# Reshaping a nanobody's loops against a bacterial thioredoxin

The target, a thiol-disulfide isomerase/thioredoxin from Flavobacteriaceae: MMRYSFLIGIVFLMISCKKRVETQFSELALKETLVSIKGDTLQFNQVLKKYQGKKTLIDVWATWCGDCIKGMPKIVDLQKKYPNVNYLFISIDESLEDLQKGVKKYEVKGEHYLLPSKWEGDFSKFLDLSWIPRYLAIDEQGKILVFNEVDANAKEIQNALK

The starting binder, a 119-residue nanobody: QVKLQESGGGLVQPGGSLRLSCASSVPLSDFYLMGWYRQAPGKQRELVAGISPMGSTTYADSVKGRFTISRDDAKNTVFLQMNSLTTEDTAVYYCNAKAQDKYGRYDYWGQGTQVTVSS

A model of the two together, with the target as the first chain:
Amino acid sequence: MMRYSFLIGIVFLMISCKKRVETQFSELALKETLVSIKGDTLQFNQVLKKYQGKKTLIDVWATWCGDCIKGMPKIVDLQKKYPNVNYLFISIDESLEDLQKGVKKYEVKGEHYLLPSKWEGDFSKFLDLSWIPRYLAIDEQGKILVFNEVDANAKEIQNALK
Amino acid sequence: QVKLQESGGGLVQPGGSLRLSCASSVPLSDFYLMGWYRQAPGKQRELVAGISPMGSTTYADSVKGRFTISRDDAKNTVFLQMNSLTTEDTAVYYCNAKAQDKYGRYDYWGQGTQVTVSS
């Protein structure tokens, strides 16, 4: 007496979405245009050069971004804990006037620049920017230690800023 | 579901005025940019005016000094005051709103309202 059974196996493919990780800014990202809070135009590599020698936390944000504002107390805590770190705020606001109003309104302490290309420039393309707030941490030489975070309390941010 | 509804279009003589309204089904604070676009027959859709939540405005060169964009957050409404209209302003006018959430960025469009400037 022969018994045969057809087993239909469902193969579950565990699709692991690997987030892109970079350790160096691209040449195109480094040439991105920024505008200082006072209205001076410069490139991102020139901004990084000003802050060489210290670790830097980069916060990509906007004054209209509620999650960015909700995250500011965490940034204030980092500023108290790591006062020798540079805190670099790169805004995707529509205008310098909007940024100036928001920095005053929300009392955001740190180094402030407008990114006029907002979502569409080489800096944002390099980041694969789809969401703000976006945090990066870089070392004293400009090497990226944390490429993609959305929570300033993340373990990776804390470790990078020590 | 975000819905944008335009109103206030119509027929007007050259030199006349119209006020367009765009009512949003959600608070305007959900959007990081709102604006008006227009499309004349046989032409590409073009930006007319934009307004940020902080009140910053932009205008196409062809409408500067004649058109004023404004917002009323309490009424969830964006307005376009159009003065000194010419036949070149004849188009379908579309409301646009731009938003983000954790899944990405979105453009929302109204269905459009016809503006016709004609003797």

Residues are numbered sequentially along each chain, with no antibody numbering scheme. All structures and binding changes here were computed from predicted interfaces, and none was measured.

The site combined a helical face of the target (E97, D98, K101, G102, K105) with loops bearing T63, E94, S95, S130, I132 and the tryptophans W64, W119 and W131.

In the binder's CDR1, Y32 lay against target W64 and hydrogen-bonded to W119, while L33 touched E94. In CDR2, S52 and S56 hydrogen-bonded to target D98 and S95 respectively, and M54 rested on the helix. In CDR3, Q100 met the target's tryptophans, K102 leaned on W131, and R105 lay on W119 while forming a salt bridge with E120.

## 1. P53W/G55R/S56H

These CDR2 substitutions were expected to reduce affinity sharply. Binder P53 and G55 had only grazed target W64 and D98, while S56 had bonded to S95. The variant could not be placed reliably, perhaps because so much added bulk crowded the loop.

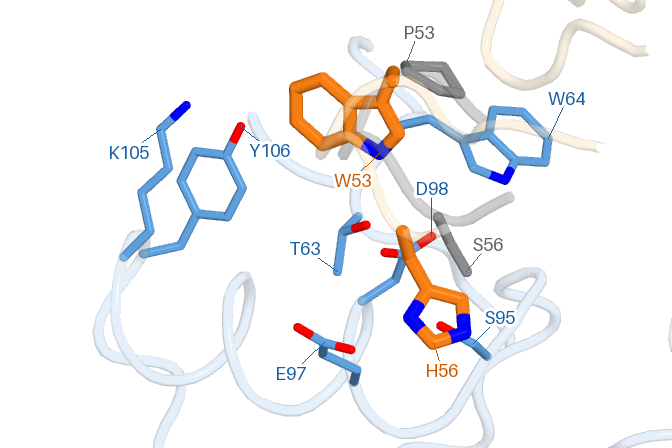
Binder S56H and P53W near target T63, W64, S95 and D98, with old side chains in gray, new ones in orange and target residues in blue. Only one of the repeated predictions is pictured each time, with dashes for its possible hydrogen bonds; the text counts only contacts that most of the models share.

## 2. Y32I/P53Y

This pair made a poorer predicted binder than the start. Isoleucine could not supply the hydrogen bond from binder Y32 to target W119, but with no trustworthy pose, the cause of the decline remained open.

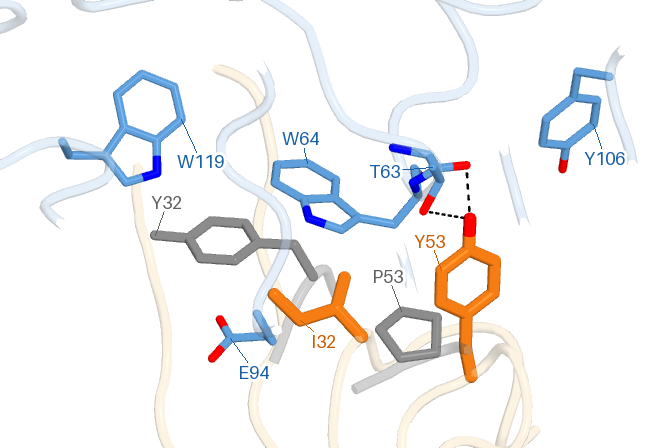
Binder P53Y and Y32I near target T63, W64, E94 and W119.

## 3. Y32L/D101Y

The calculation strongly disfavored Y32L/D101Y. The binder gave up the ring and hydroxyl that had engaged target W64 and W119, and gained a ring in CDR3 where D101 had brushed target W131. Its position on the target became uncertain.

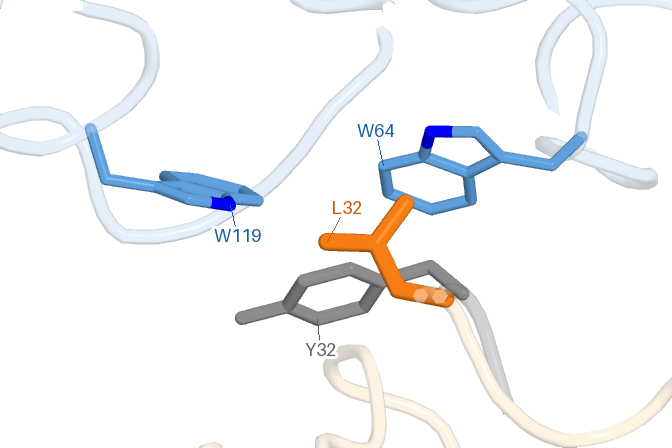
Binder Y32L beside target W64 and W119, with the variant laid onto the earlier pose.

## 4. Y32K/L33D/S52A/K102Y

The predicted effect of this set was strongly negative, and no dependable pose emerged. Binder D33 would have put a negative charge beside target E94, and A52 lacked the hydroxyl that had bonded to D98. Either could have hurt, as could replacing the binder side chains that had rested on target W64 and W131.

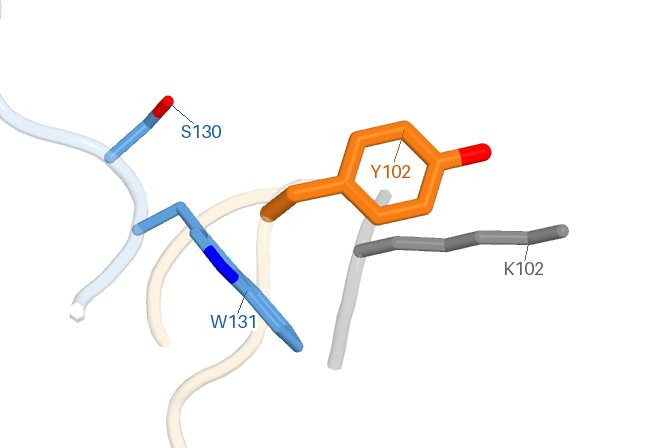
Binder K102Y beside target S130 and W131, with the variant laid onto the earlier pose.

## 5. L33H/P53L/K102P/R105T

This combination was predicted to be very harmful and left the binding mode unresolved. In CDR3, it removed the long binder side chains that had lain on target W131 and W119, along with the charge that paired with E120. Proline may also have constrained the loop.

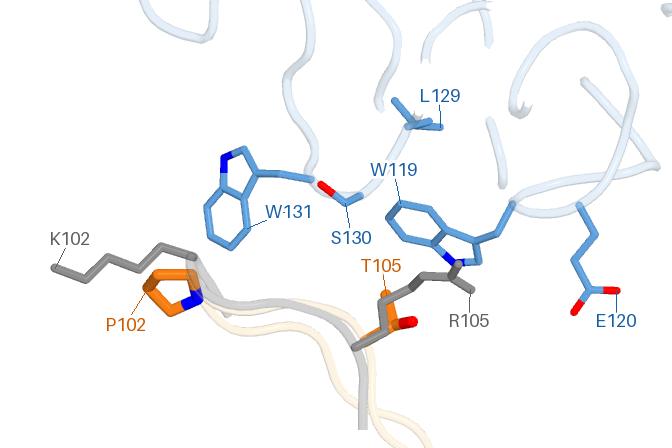
Binder R105T and K102P near target W119, E120 and W131.

## 6. L33F/G55R/R105E

L33F/G55R/R105E was expected to reduce affinity relative to the start. Reversing the charge of binder R105 would have turned its attraction to target E120 into repulsion. Without a credible pose, that could not be separated from the added bulk near target E94 and D98.

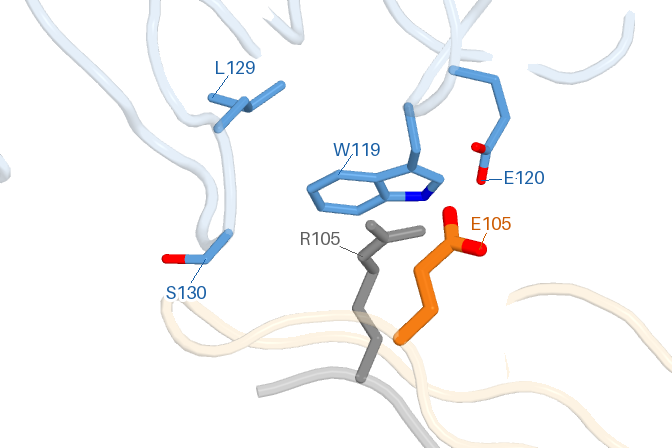
Binder R105E near target W119 and E120, with the variant laid onto the earlier pose.

## 7. Y32I/P53Y/S56T/D101F

The calculation favored this set, which became the best design so far. The pose shifted. Binder I32 kept contact with target W64, and Y53 packed against T63 and W64. Where binder S56 had bonded to target S95, T56 now rested on E97 and hydrogen-bonded to D98 and K101, a role suited to threonine's methyl and hydroxyl. Binder L33 and S52 stopped packing on target E94, which now paired with binder R105.

Y32I/P53Y had fared poorly in design 2, so adding S56T/D101F made the difference. Binder F101 found no lasting contact, which pointed toward T56 without isolating it.

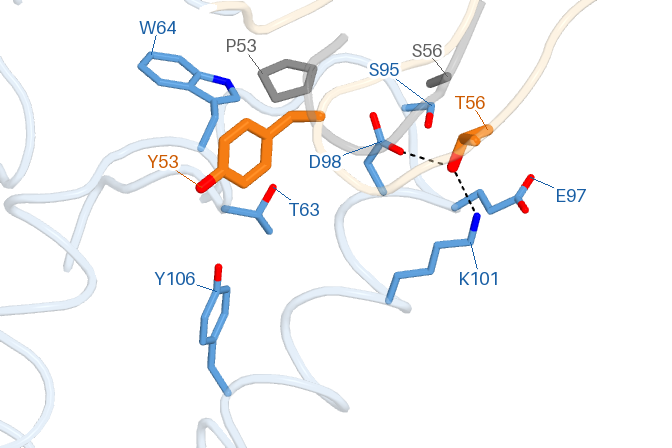
Binder S56T and P53Y near target T63, W64, E97, D98 and K101.

## 8. Y53K/G55L/T56A

Made on design 7, these substitutions gave a much poorer predicted binder with no reliable placement. They removed the binder's ring against target W64 and its hydroxyl bonded to D98 and K101, probably undoing much of CDR2's grip.

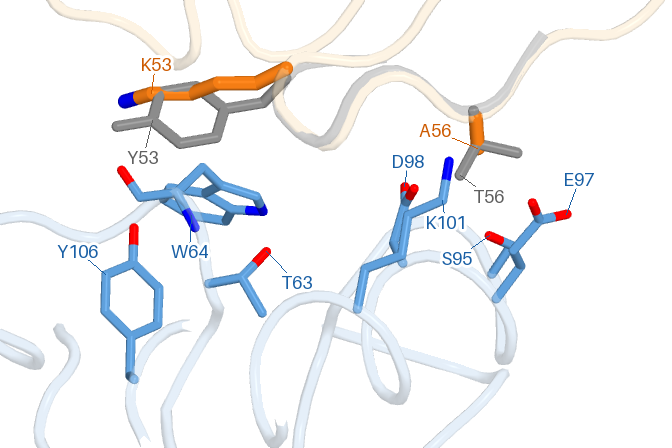
Binder T56A and Y53K near target W64, D98 and K101, with the variant laid onto the earlier pose.

## 9. T56N/R105S

The predicted effect here was strongly negative, and the pose became uncertain. Asparagine can hydrogen-bond, but its shape may not have suited binder T56's place on the target helix. Serine also could not maintain binder R105's salt bridge with target E94.

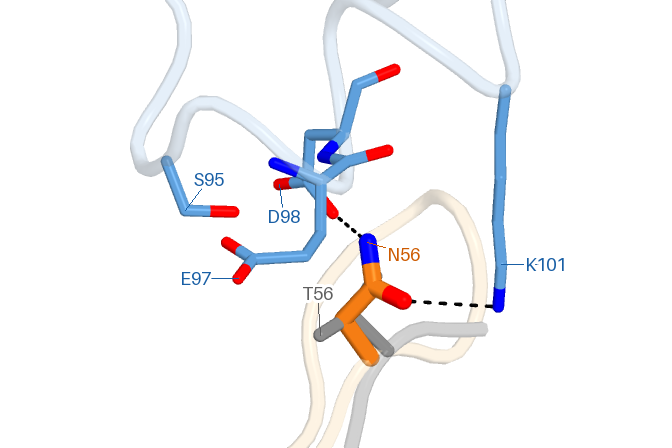
Binder T56N near target S95, E97, D98 and K101.

## 10. L33K/Y103M

L33K/Y103M was expected to enhance affinity over design 7, and both substitutions were carried forward. Neither binder position had held a steady contact in that design. Now K33 packed against target E94 and formed a salt bridge with it, while M103 just reached target S130. The complementary charge was the more visible explanation, though the substitutions were not tried separately.

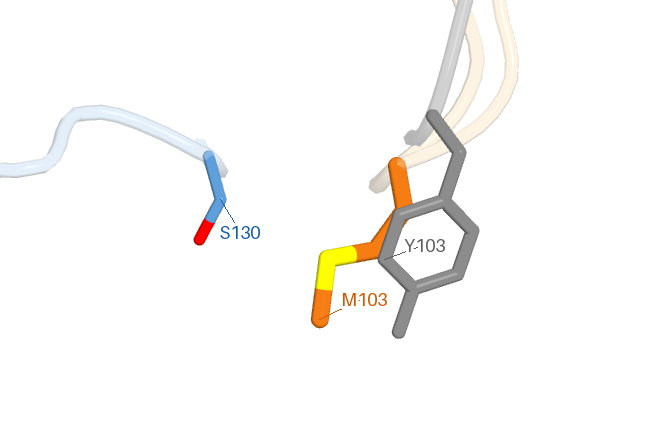
Binder Y103M near target S130.

## 11. G55H/Q100M

Against design 10, this pair was predicted to be very harmful. Binder H55 skimmed target K101 as glycine had, and binder M100 kept glutamine's contact with target W64. The losses lay elsewhere: binder K33's salt bridge broke, and M54 left target T63 and G102, although it gained a backbone hydrogen bond to K101. Replacing the flexible glycine may have disturbed CDR2.

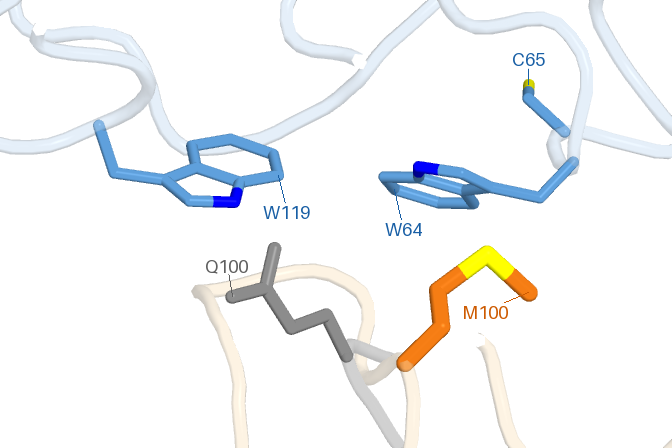
Binder Q100M near target W64, C65 and W119.

## 12. D30S/Q100M/F101D

This was a better predicted binder than design 10 and became the best design so far. Binder positions 30 and 101, the latter restored to aspartate, had no steady target contact before or after, and position 100 stayed on target W64.

The gain appeared at binder M103, whose flexible, nonpolar side chain now packed against target W64, W131 and I132. A rearranged CDR3 may have outweighed the loss of binder K33's salt bridge and some CDR2 packing. Since Q100M also appeared here, G55H became the likelier culprit in design 11.

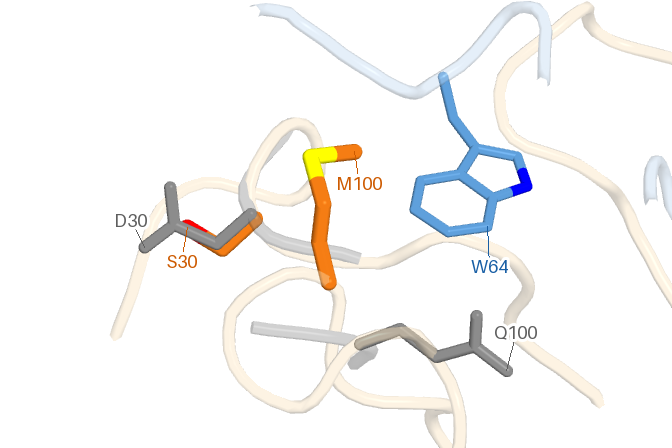
Binder Q100M and D30S, with target W64 drawn and the old binder laid onto the new pose.

## 13. Y53N/K98R/R105P

The calculation disfavored this set relative to design 12. Binder N53 stayed on target W64 and added a hydrogen bond to T63, and K33 regained its salt bridge. However, binder R98 lost lysine's faint touch on target E94, and P105 gave up arginine's contacts with W119 and S130. Binder M103 also came away from target W64 and W119, suggesting that polar gains could not offset a loosened CDR3.

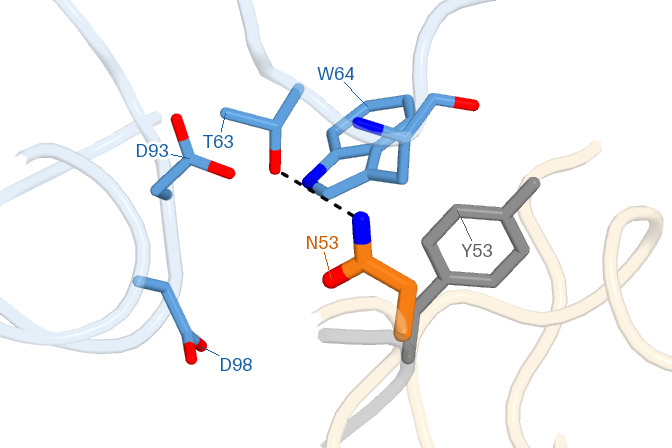
Binder Y53N near target T63, W64, D93 and D98.

## 14. T56I/M103Q/R105T

These substitutions were expected to reduce affinity greatly, and no convincing pose was found. Binder I56 kept threonine's branching but lacked its hydroxyl for target D98 and K101. Binder Q103 would have brought a polar amide among the target's tryptophans, and T105 was probably too short to replace arginine on W119.

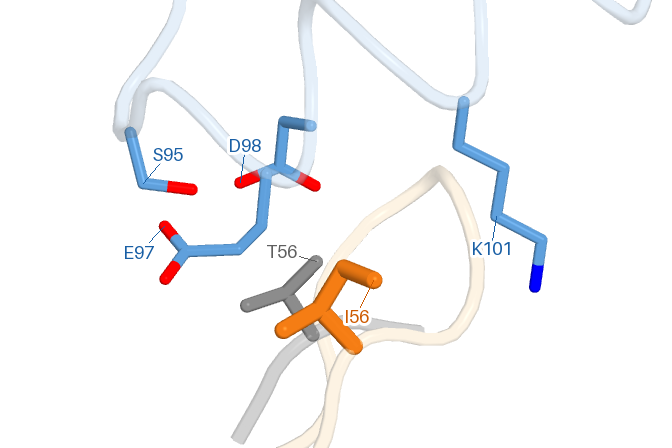
Binder T56I near target S95, E97, D98 and K101.

## 15. K33Y/G55Y/T56Y

Introducing these tyrosines had a strongly negative predicted effect. The binder lost its positive charge beside target E94, and large rings replaced small residues facing the helix. Crowding was plausible, but the pose was too uncertain to show it.

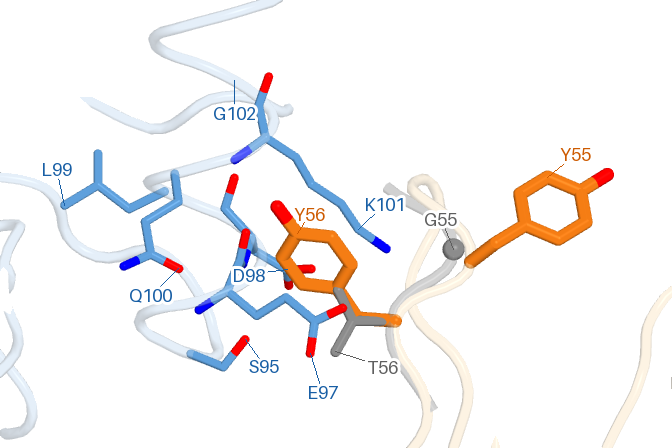
Binder T56Y and G55Y near target E97, D98 and K101, with the variant laid onto the earlier pose.

## 16. I32L/Y53S/T56G/M103Y

This variant was a far poorer predicted binder than design 12 and could not be docked with confidence. It altered the binder's packing around target W64 at positions 32, 53 and 103, and removed T56's hydroxyl. A rigid tyrosine may also have fitted less well than methionine among the tryptophans.

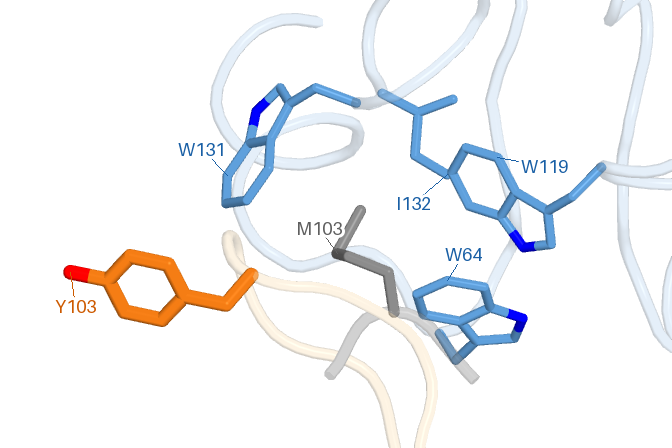
Binder M103Y near target W64, W119, W131 and I132, with the variant laid onto the earlier pose.

## What this target wants

Design 12 was the best overall, a far better predicted binder than the start, with a confidently modelled interface. It carried D30S/Y32I/L33K/P53Y/S56T/Q100M/Y103M.

Its sequence: QVKLQESGGGLVQPGGSLRLSCASSVPLSSFIKMGWYRQAPGKQRELVAGISYMGTTTYADSVKGRFTISRDDAKNTVFLQMNSLTTEDTAVYYCNAKAMDKMGRYDYWGQGTQVTVSS

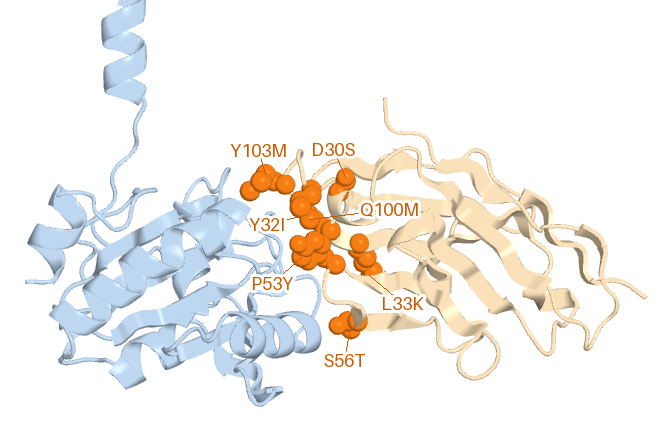
The final complex, with the target in pale blue, the binder in pale orange and side chains that differ from the start as orange spheres.

The predictions favored nonpolar and aromatic packing around target W64, supplied by binder I32, Y53, M100 and M103. That last methionine also reached target W119, W131 and I132, with binder R105 alongside on W119 and S130. On the target helix, they favored small hydroxyl-bearing side chains: binder S52 bonded to D98 and T56 to D98 and K101, with M54 packed nearby. Beside target E94 they favored binder K33, although its salt bridge came and went.

The calculation disfavored every design that enlarged binder G55, replaced R105, or changed Y53, T56 or M103 once they were in place. Because substitutions always came in groups, these are patterns, and no single position was tested alone. They suggest avoiding bulk at binder positions 55 and 56, and avoiding polar gains that cost packing on the target's tryptophans.